Student: The target is a DUF4258 domain-containing protein from Acetobacterium: MKIEDLRGLYEKDVVFFTQHVIERCKQRNIRPKHIRIAVMSGSIIEDYPDDFLTPSCLILGYIAPDTPLHIVIASNGESAKIVTAYYPDPDKWMSDMKTRKEFEQ

The starting binder is a nanobody: QVQLQESGGGLVQAGGSLRLSCAASGYTDSVLVGGWYRQAPGKEREFVAAINREGSTNYADSVKGRFTISRDNAKNTVYLQMNSLKPEDTAVYYCAALFDTRTYVGLYWGQGTQVTVSS

Structure prediction before any mutation:
């Protein structure tokens, strides 16, 4: 999955939110405009298994110079859905906000 | 710490049914996608079924029409109803789930539950 393809889906207005994602984002103080900013300027940092999930990825973008946002987005190539979005925890991510810290469990 | 616990495996005669459960516990906000994989001795792990939060499902061709995946979002639990079981379904069944924990997303695996289908 390429970030340019996802940006193209935004330009075609075929990026959708489900009701539960809207509610989660509201609880986390994340607005749809923040997600668009992060996708349009961000990068794919992980791909998820496509036999388990519709092809999906984790995107890192910055909505302000010091404000990273993580977005999980799924796409079949014709449209996309926002699966979740959150402000990444620096206790779980390295300072680049794209490398996972090792868990001792 | 997210933990997945499978239950419902066992021994059953061919043509019978079993219902597997996968319960998530620990620090979780929601299960984004839940599913099942299986691995028979000497074979690679294979996909069985998955369900997303909206209820959309995906099945391996080998189980389509016989297995039904479902979920209870309030309990963060995923179920696999296995009907018309065949000896070829004998395997260890692993639950897998993608979790959103408000500041982190992770893919987690259960320890597996044995399903044995006798002739």
């Amino acid at each position: 999955m390429k970030i340019e393809d996802l940006r193209g889906l935004y330009e075609k207005d075929v990026v959708f939110f489900t009701q539960h994602v809207i509610e989660r984002c509201k609880q986390r103080n994340i607005r749809p405009k923040h997600i668009r900013i992060a996708v349009m300027s961000g990068s794919i940092i992980e791909d998820y298994p496509d036999d388990f999930l519709t092809p999906s990825c984790l995107i890192l973008g910055y909505i302000a110079p010091d404000t990273p946002l993580h977005i999980v987005i799924a796409s079949n190539g014709e449209s996309a859905k926002i699966v979740t979005a959150y402000y990444p925890d620096p206790d779980k991510w390295m300072s680049d906000m794209k490398t996972r810290k090792e868990f001792e469990q | 710490q997210v933990q997945l616990q499978e239950s419902g495996g066992g021994l059953v005669q061919a043509g019978g049914s079993l219902r597997l459960s996968c319960a998530a516990s620990g620090y979780t906000d929601s299960v984004l996608v839940g599913g099942w994989y299986r691995q028979a001795p000497g074979k690679e792990r294979e996909f069985v079924a998955a369900i997303n939060r909206e209820g959309s499902t995906n099945y391996a061709d080998s189980v389509k029409g016989r297995f039904t995946i479902s979920r209870d979002n309030a309990k963060n639990t995923v179920y696999l109803q296995m009907n018309s079981l065949k000896p070829e379904d004998t395997a260890v069944y692993y639950c897998a789930a993608l979790f959103d924990t408000r500041t982190y997303v992770g893919l987690y695996w259960g320890q597996g539950t044995q399903v044995t289908v006798s002739s």

Where do they meet?

Tutor: Every structure and outcome here is a computational prediction, not a measurement. The target offers a helical patch with His20, Arg24 and Arg28, strands carrying Tyr48, Val83, Thr84 and Tyr86, and loops bearing Phe52, Trp93 and Arg100. All three binder CDR loops take part. Numbering is sequential along each chain and follows no antibody scheme.

Student: Binder Ser30, in CDR1, only grazes target Arg24. What does Ser30 to Asp do?

Tutor: The mutant ranks higher and becomes the baseline, the design to beat. Asp30 forms a salt bridge with target Arg24 and a hydrogen bond with His20, so a negative charge probably suits this basic patch.

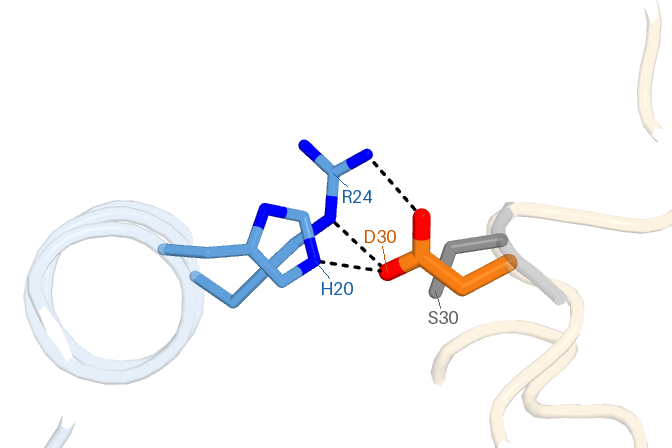
Ser30 to Asp beside target His20 and Arg24, with the old side chain gray, the new one orange and target residues blue. These views use one predicted model apiece and draw its polar contacts as dashes; the text goes by what most predictions agree on, which may be fewer bonds.

Student: Asp29 in CDR1 pairs with target Arg28, and Leu98 in CDR3 rests against target Tyr48. What about Asp29 to Tyr with Leu98 to Ala?

Tutor: It ranks far lower, and no reliable pose emerges. Losing either the charge pair or the hydrophobic contact could be responsible.

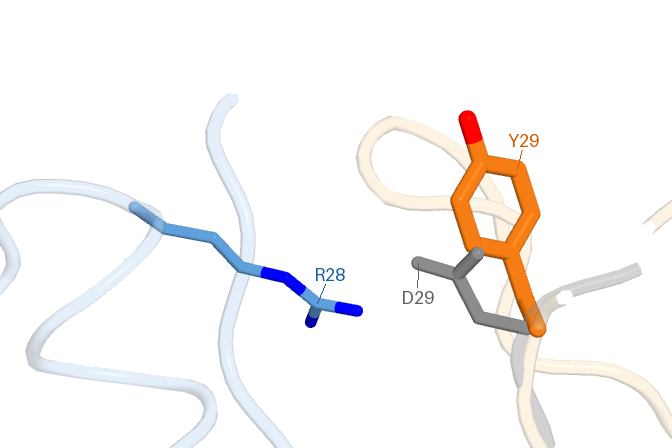
Asp29 to Tyr, with target Arg28.

Student: Arg53 in CDR2 touches and hydrogen-bonds to target His20. Suppose Arg53 to Leu accompanies Leu98 to Tyr, beside target Tyr48?

Tutor: This outperforms the baseline in silico, and both replacements stay. Binder Leu53 still touches target His20, while Tyr98 lies against target Tyr48 and Leu53 and hydrogen-bonds to the former. Framework Tyr37 loses its hydrogen bond to target Asp51. Extra aromatic contact may help, as may less positive charge near target Arg24, but the effects cannot be separated.

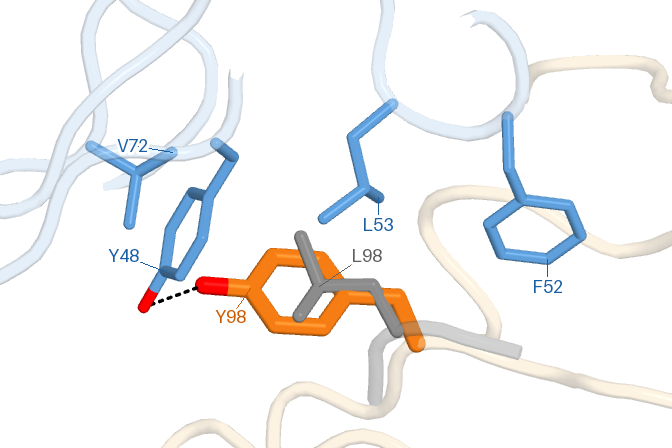
Leu98 to Tyr among target Tyr48, Phe52, Leu53 and Val72.

Student: Tyr104 in CDR3 nestles against target Lys92, Trp93 and Arg100, hydrogen-bonding to that arginine. How does Tyr104 to Leu fare?

Tutor: The modelled interaction gets much weaker. Leu104 merely brushes target Lys92, and the binder shifts, breaking the salt bridge from Asp29 to target Arg28. Hydrophobicity alone seems a poor substitute for tyrosine's ring and hydroxyl.

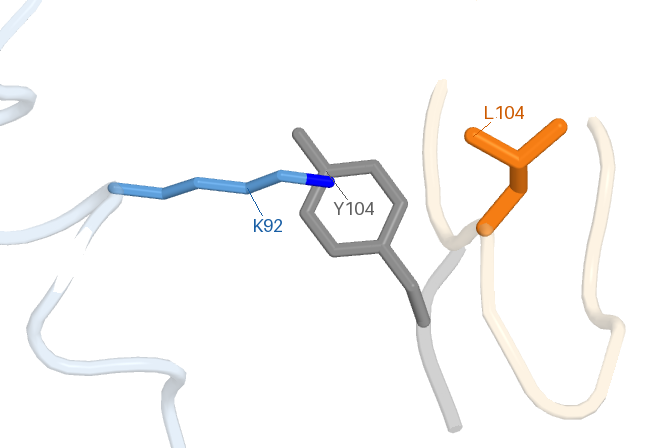
Tyr104 to Leu near target Lys92, with the old binder laid onto the new pose.

Student: Asp100 in CDR3 makes a salt bridge to target Arg28 and a hydrogen bond to Thr84. What happens with Asp100 to Thr?

Tutor: That ranks far worse. Thr100 hardly reaches target Arg28, Thr84 or Tyr86, and binder Arg102 loses contact with Arg28. The missing carboxylate is a likely cause.

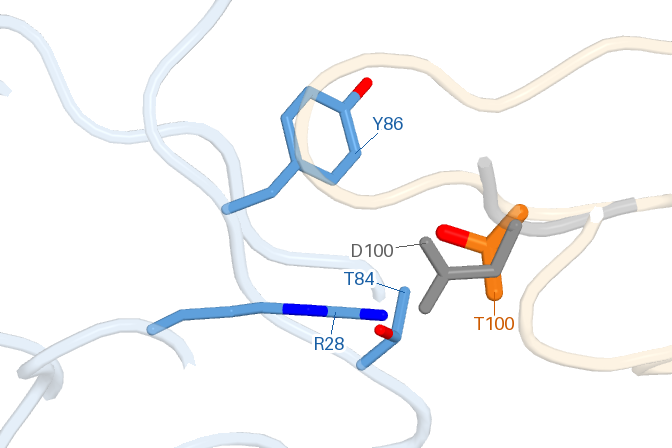
Asp100 to Thr, with target Arg28, Thr84 and Tyr86.

Student: Leu32 in CDR1 sits on target Val83 and Thr84. Val105 in CDR3 touches target Val72 and Tyr86, and its backbone bonds to Arg100. What of Leu32 to Ile plus Val105 to Leu?

Tutor: The pair underperforms badly in silico. Ile32 trades its strand contacts for target Phe52, while Leu105 meets target Tyr48 and Tyr86 and keeps the backbone bond. Both remain hydrophobic, which suggests that shape matters at one position or both.

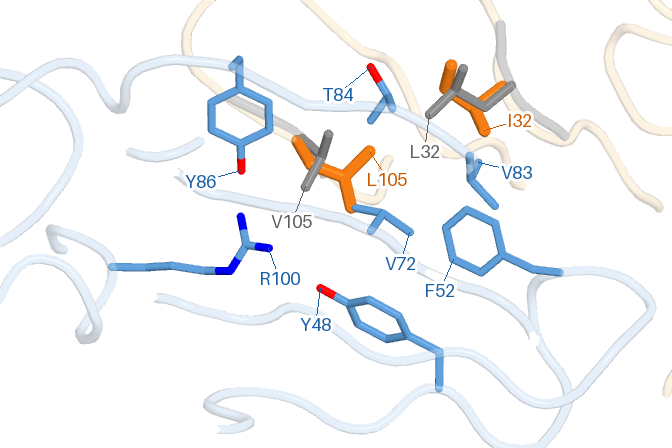
Leu32 to Ile and Val105 to Leu, with target Tyr48, Phe52, Val83, Thr84 and Tyr86.

Student: Binder Tyr98 hydrogen-bonds to target Tyr48 and touches target Leu53. And Tyr98 to Trp?

Tutor: It ranks lower. Trp98 contacts target Tyr48, Asp51 and Phe52 without making the hydrogen bond. The larger ring apparently does not compensate for the hydroxyl.

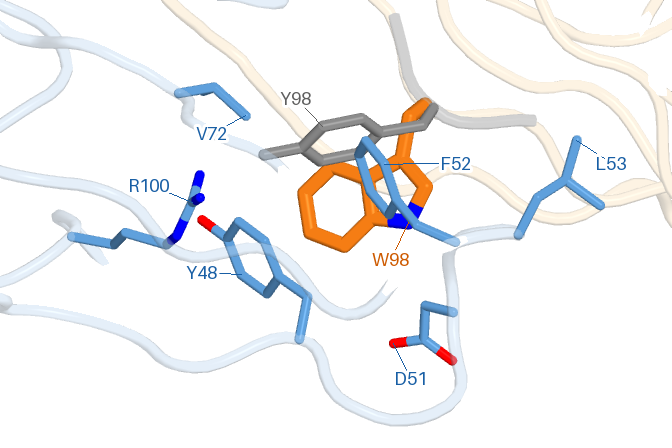
Tyr98 to Trp among target Tyr48, Asp51, Phe52 and Leu53.

Student: Returning to Asp100, which holds target Arg28 and Thr84, what does Asp100 to Asn give?

Tutor: A far lower rank, and the binder cannot be placed with confidence. Asparagine is nearly the same size but neutral, pointing to a role for the charge.

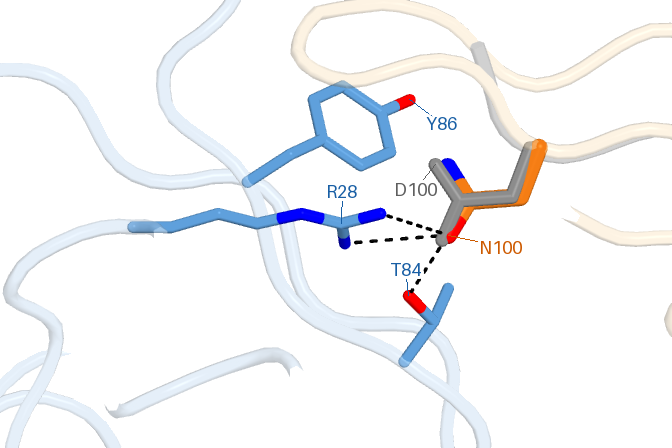
Asp100 to Asn, with target Arg28, Thr84 and Tyr86.

Student: And Asp100 to Gln, facing those same partners?

Tutor: This also ranks far worse. Gln100 hydrogen-bonds to target Arg28 and Thr84, but the salt bridge is gone and binder Leu32 leaves Thr84. A longer, neutral side chain seems to fit poorly.

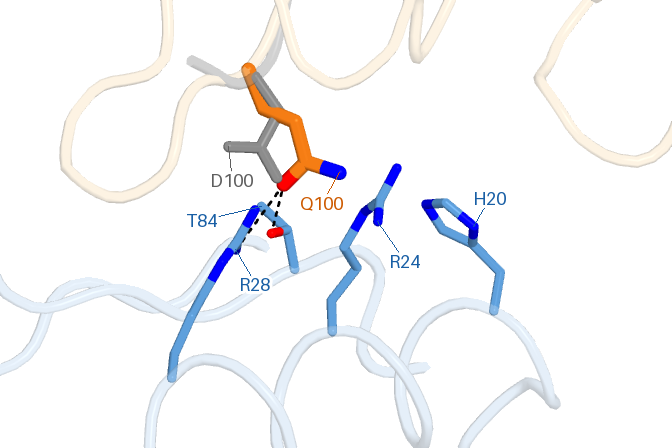
Asp100 to Gln, with target His20, Arg24, Arg28 and Thr84.

Student: How about Leu32 to Trp, where the leucine covers target Val83 and Thr84?

Tutor: The modelled interaction becomes far weaker, with no dependable pose. The indole may be too bulky for this spot.

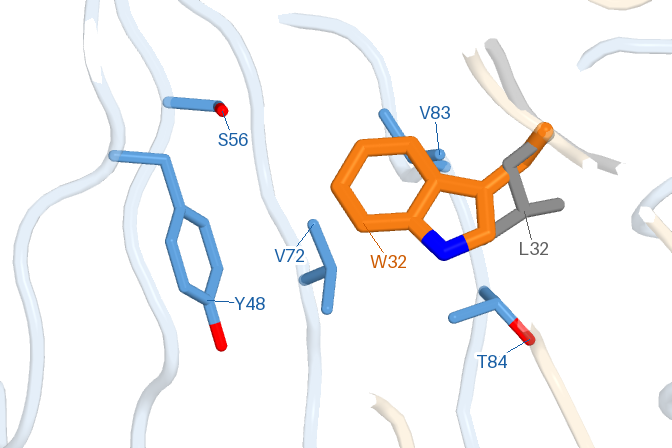
Leu32 to Trp near target Tyr48, Val72, Val83 and Thr84.

Student: Binder Tyr104 lies against target Lys92, Trp93 and Arg100. What comes of Tyr104 to Asp?

Tutor: The mutant ranks much lower, even though Asp104 forms a salt bridge with target Arg100 and touches Tyr86 and Trp93. A broad aromatic surface seems more valuable here than a charge pair.

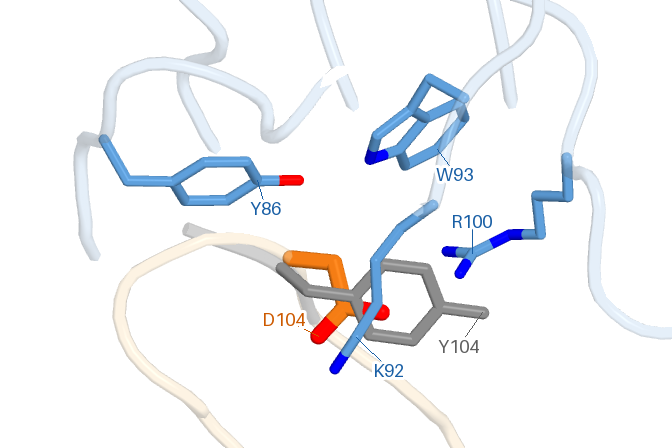
Tyr104 to Asp, with target Tyr86, Lys92, Trp93 and Arg100.

Student: Val33 in CDR1 contacts target Phe52 and Leu53. What about Val33 to Asp?

Tutor: It underperforms by a wide margin in silico, and its placement is uncertain. Burying a charge against those nonpolar side chains is probably costly.

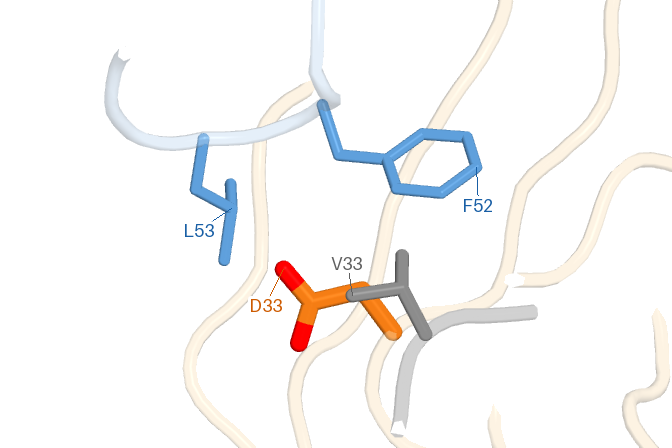
Val33 to Asp beside target Phe52 and Leu53.

Student: Asp100 engages target Arg28 and Thr84, and Leu107 in CDR3 touches target Phe52. How does Asp100 to Glu with Leu107 to Phe compare?

Tutor: It ranks far worse. Yet Glu100 forms salt bridges with target Arg24 and Arg28 and hydrogen bonds with His20 and Thr84, while Phe107 stays on target Phe52. The contacts do not explain the drop, and neither replacement can be singled out.

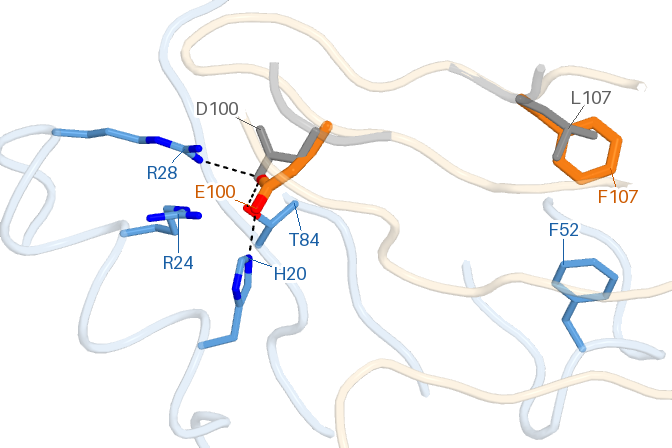
Asp100 to Glu and Leu107 to Phe, with target His20, Arg24, Arg28, Phe52 and Thr84.

Student: Arg102 in CDR3 leans on target Arg28 and hydrogen-bonds to the backbone of Gln27. What does Arg102 to Glu do?

Tutor: The modelled interaction gets weaker. Glu102 still touches target Arg28 but forms no salt bridge despite its opposite charge. The lost hydrogen bond may account for the result.

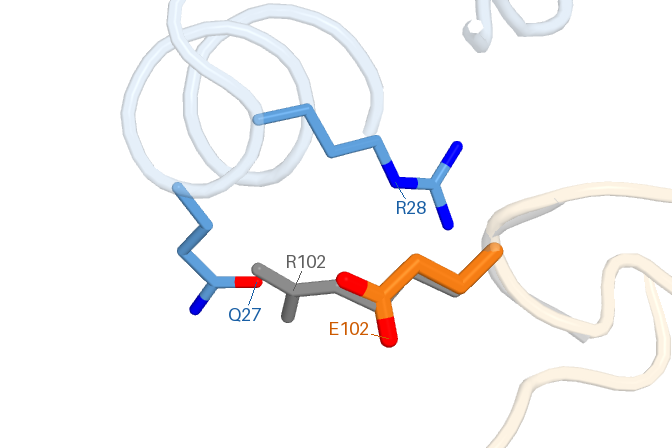
Arg102 to Glu beside target Gln27 and Arg28.

Student: Phe99 in CDR3 makes no lasting contact with the target. And Phe99 to Ile?

Tutor: This ranks better and becomes the baseline. Ile99 has no consistent target contact either, though binder Asp29 now rests against target Arg24. An effect on loop shape is possible, but the contacts give no direct explanation.

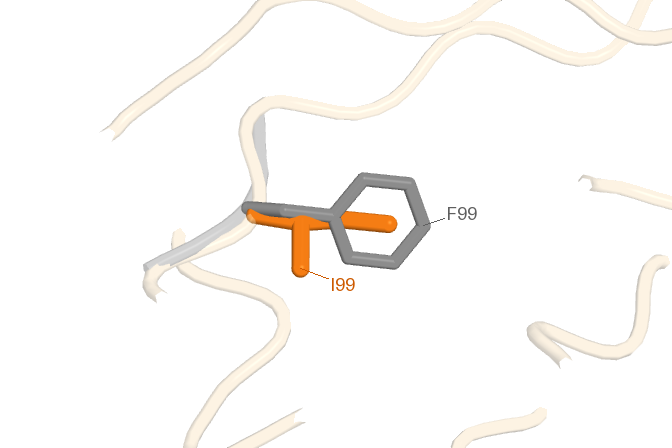
Phe99 to Ile, with no target residue near enough to draw.

Student: Leu32 now touches target Phe52, Val83 and Thr84, and Asp100 still holds target Arg28 and Thr84. What about Leu32 to Asn with Asp100 to Ser?

Tutor: Together they rank far lower. Asn32 keeps only target Val83, and Ser100 just skims target Thr84. Reduced hydrophobic contact and the missing salt bridge could both contribute.

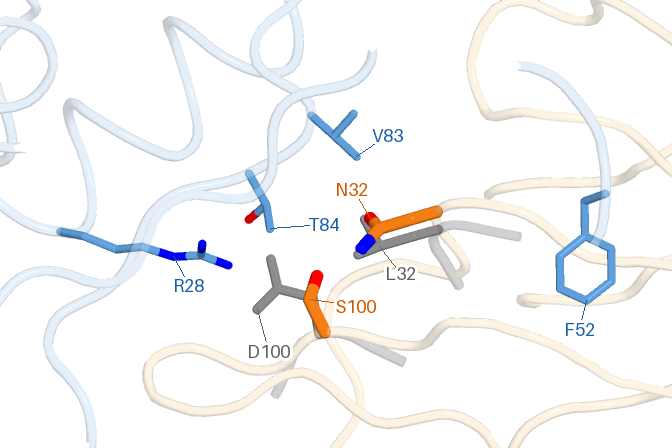
Leu32 to Asn and Asp100 to Ser, with target Arg28, Phe52, Val83 and Thr84.

Student: What if Leu32 to Tyr is made alone, against the leucine's same neighbours?

Tutor: It underperforms heavily in silico and yields no trustworthy pose. As with tryptophan, there may be too little room for a ring.

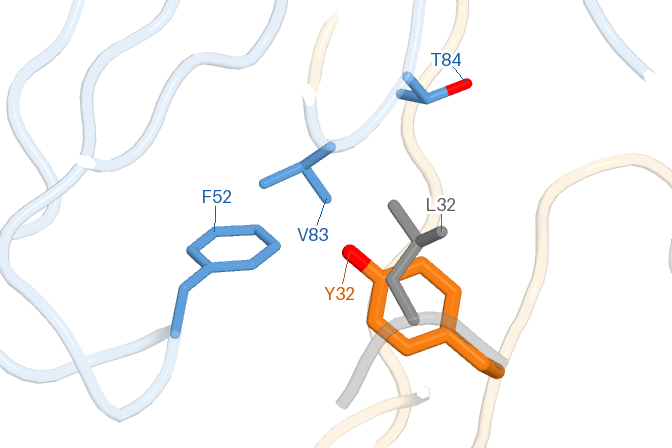
Leu32 to Tyr, laid onto the earlier design's pose, with target Phe52, Val83 and Thr84.

Student: Binder Val33 now touches only target Phe52. How does Val33 to Ile do?

Tutor: It ranks worse. Ile33 keeps that contact, but binder Leu32 loses its own with Phe52. Perhaps the added methyl group crowds the neighbouring residue.

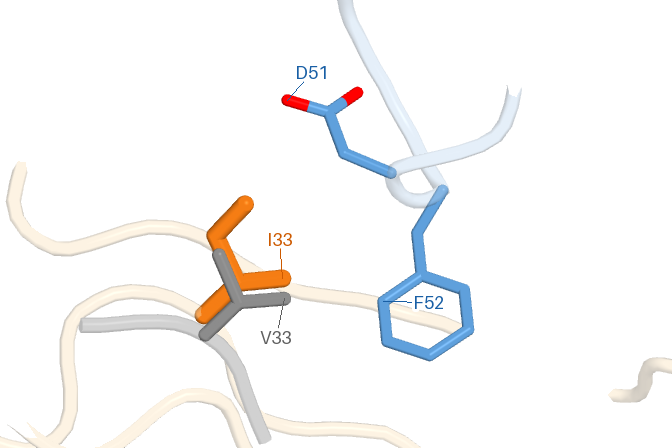
Val33 to Ile beside target Asp51 and Phe52.

Student: And Leu32 to Lys, where the leucine meets target Phe52, Val83 and Thr84?

Tutor: The modelled interaction gets far weaker, with no convincing pose. A long, charged side chain probably suits this largely nonpolar patch poorly.

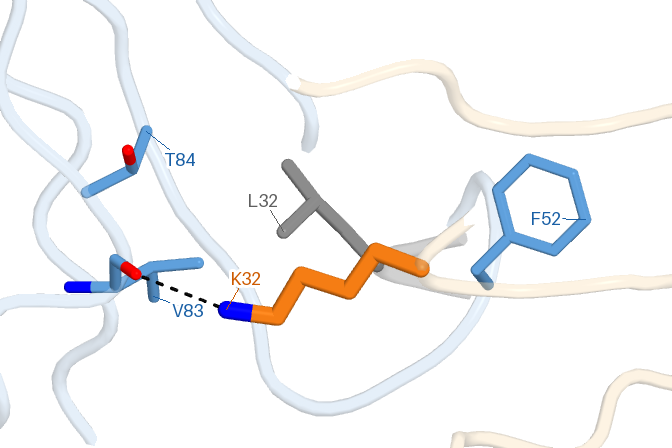
Leu32 to Lys, with target Phe52, Val83 and Thr84.

Student: Which design ranks highest overall?

Tutor: The one carrying Ser30 to Asp, Arg53 to Leu, Leu98 to Tyr and Phe99 to Ile. It ranks far higher than the start, and its interface is predicted with confidence. Its sequence is: QVQLQESGGGLVQAGGSLRLSCAASGYTDDVLVGGWYRQAPGKEREFVAAINLEGSTNYADSVKGRFTISRDNAKNTVYLQMNSLKPEDTAVYYCAAYIDTRTYVGLYWGQGTQVTVSS

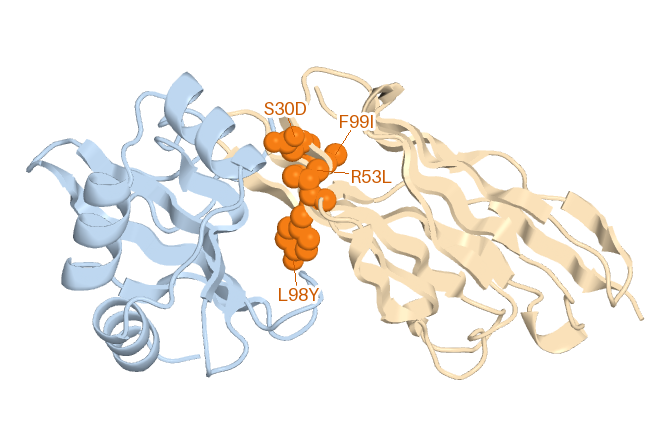
The final complex, with the target pale blue, the binder pale orange and side chains that differ from the start as orange spheres.

Student: So what does this target want from a binder?

Tutor: The predictions favor short acidic side chains facing the basic helix: binder Asp29 and Asp100 pair with target Arg28, and binder Asp30 with target Arg24 and His20. They favor modest aliphatic residues nearby, with binder Leu32 on target Phe52, Val83 and Thr84, and binder Val33 on Phe52.

Tyrosine is preferred at binder position 104, against target Lys92, Trp93 and Arg100. The same holds at 98, which in the final design touches target Tyr48 and Phe52 and hydrogen-bonds to Asp51. The predictions also favor binder Ile99 and Arg102, while binder Leu53 is supported only alongside Tyr98.

They argue against neutral replacements for Asp100, aromatic bulk at 32, charge at 32 or 33, and giving up the ring at 104. Even a small increase in size at 33 lowers the predicted rank.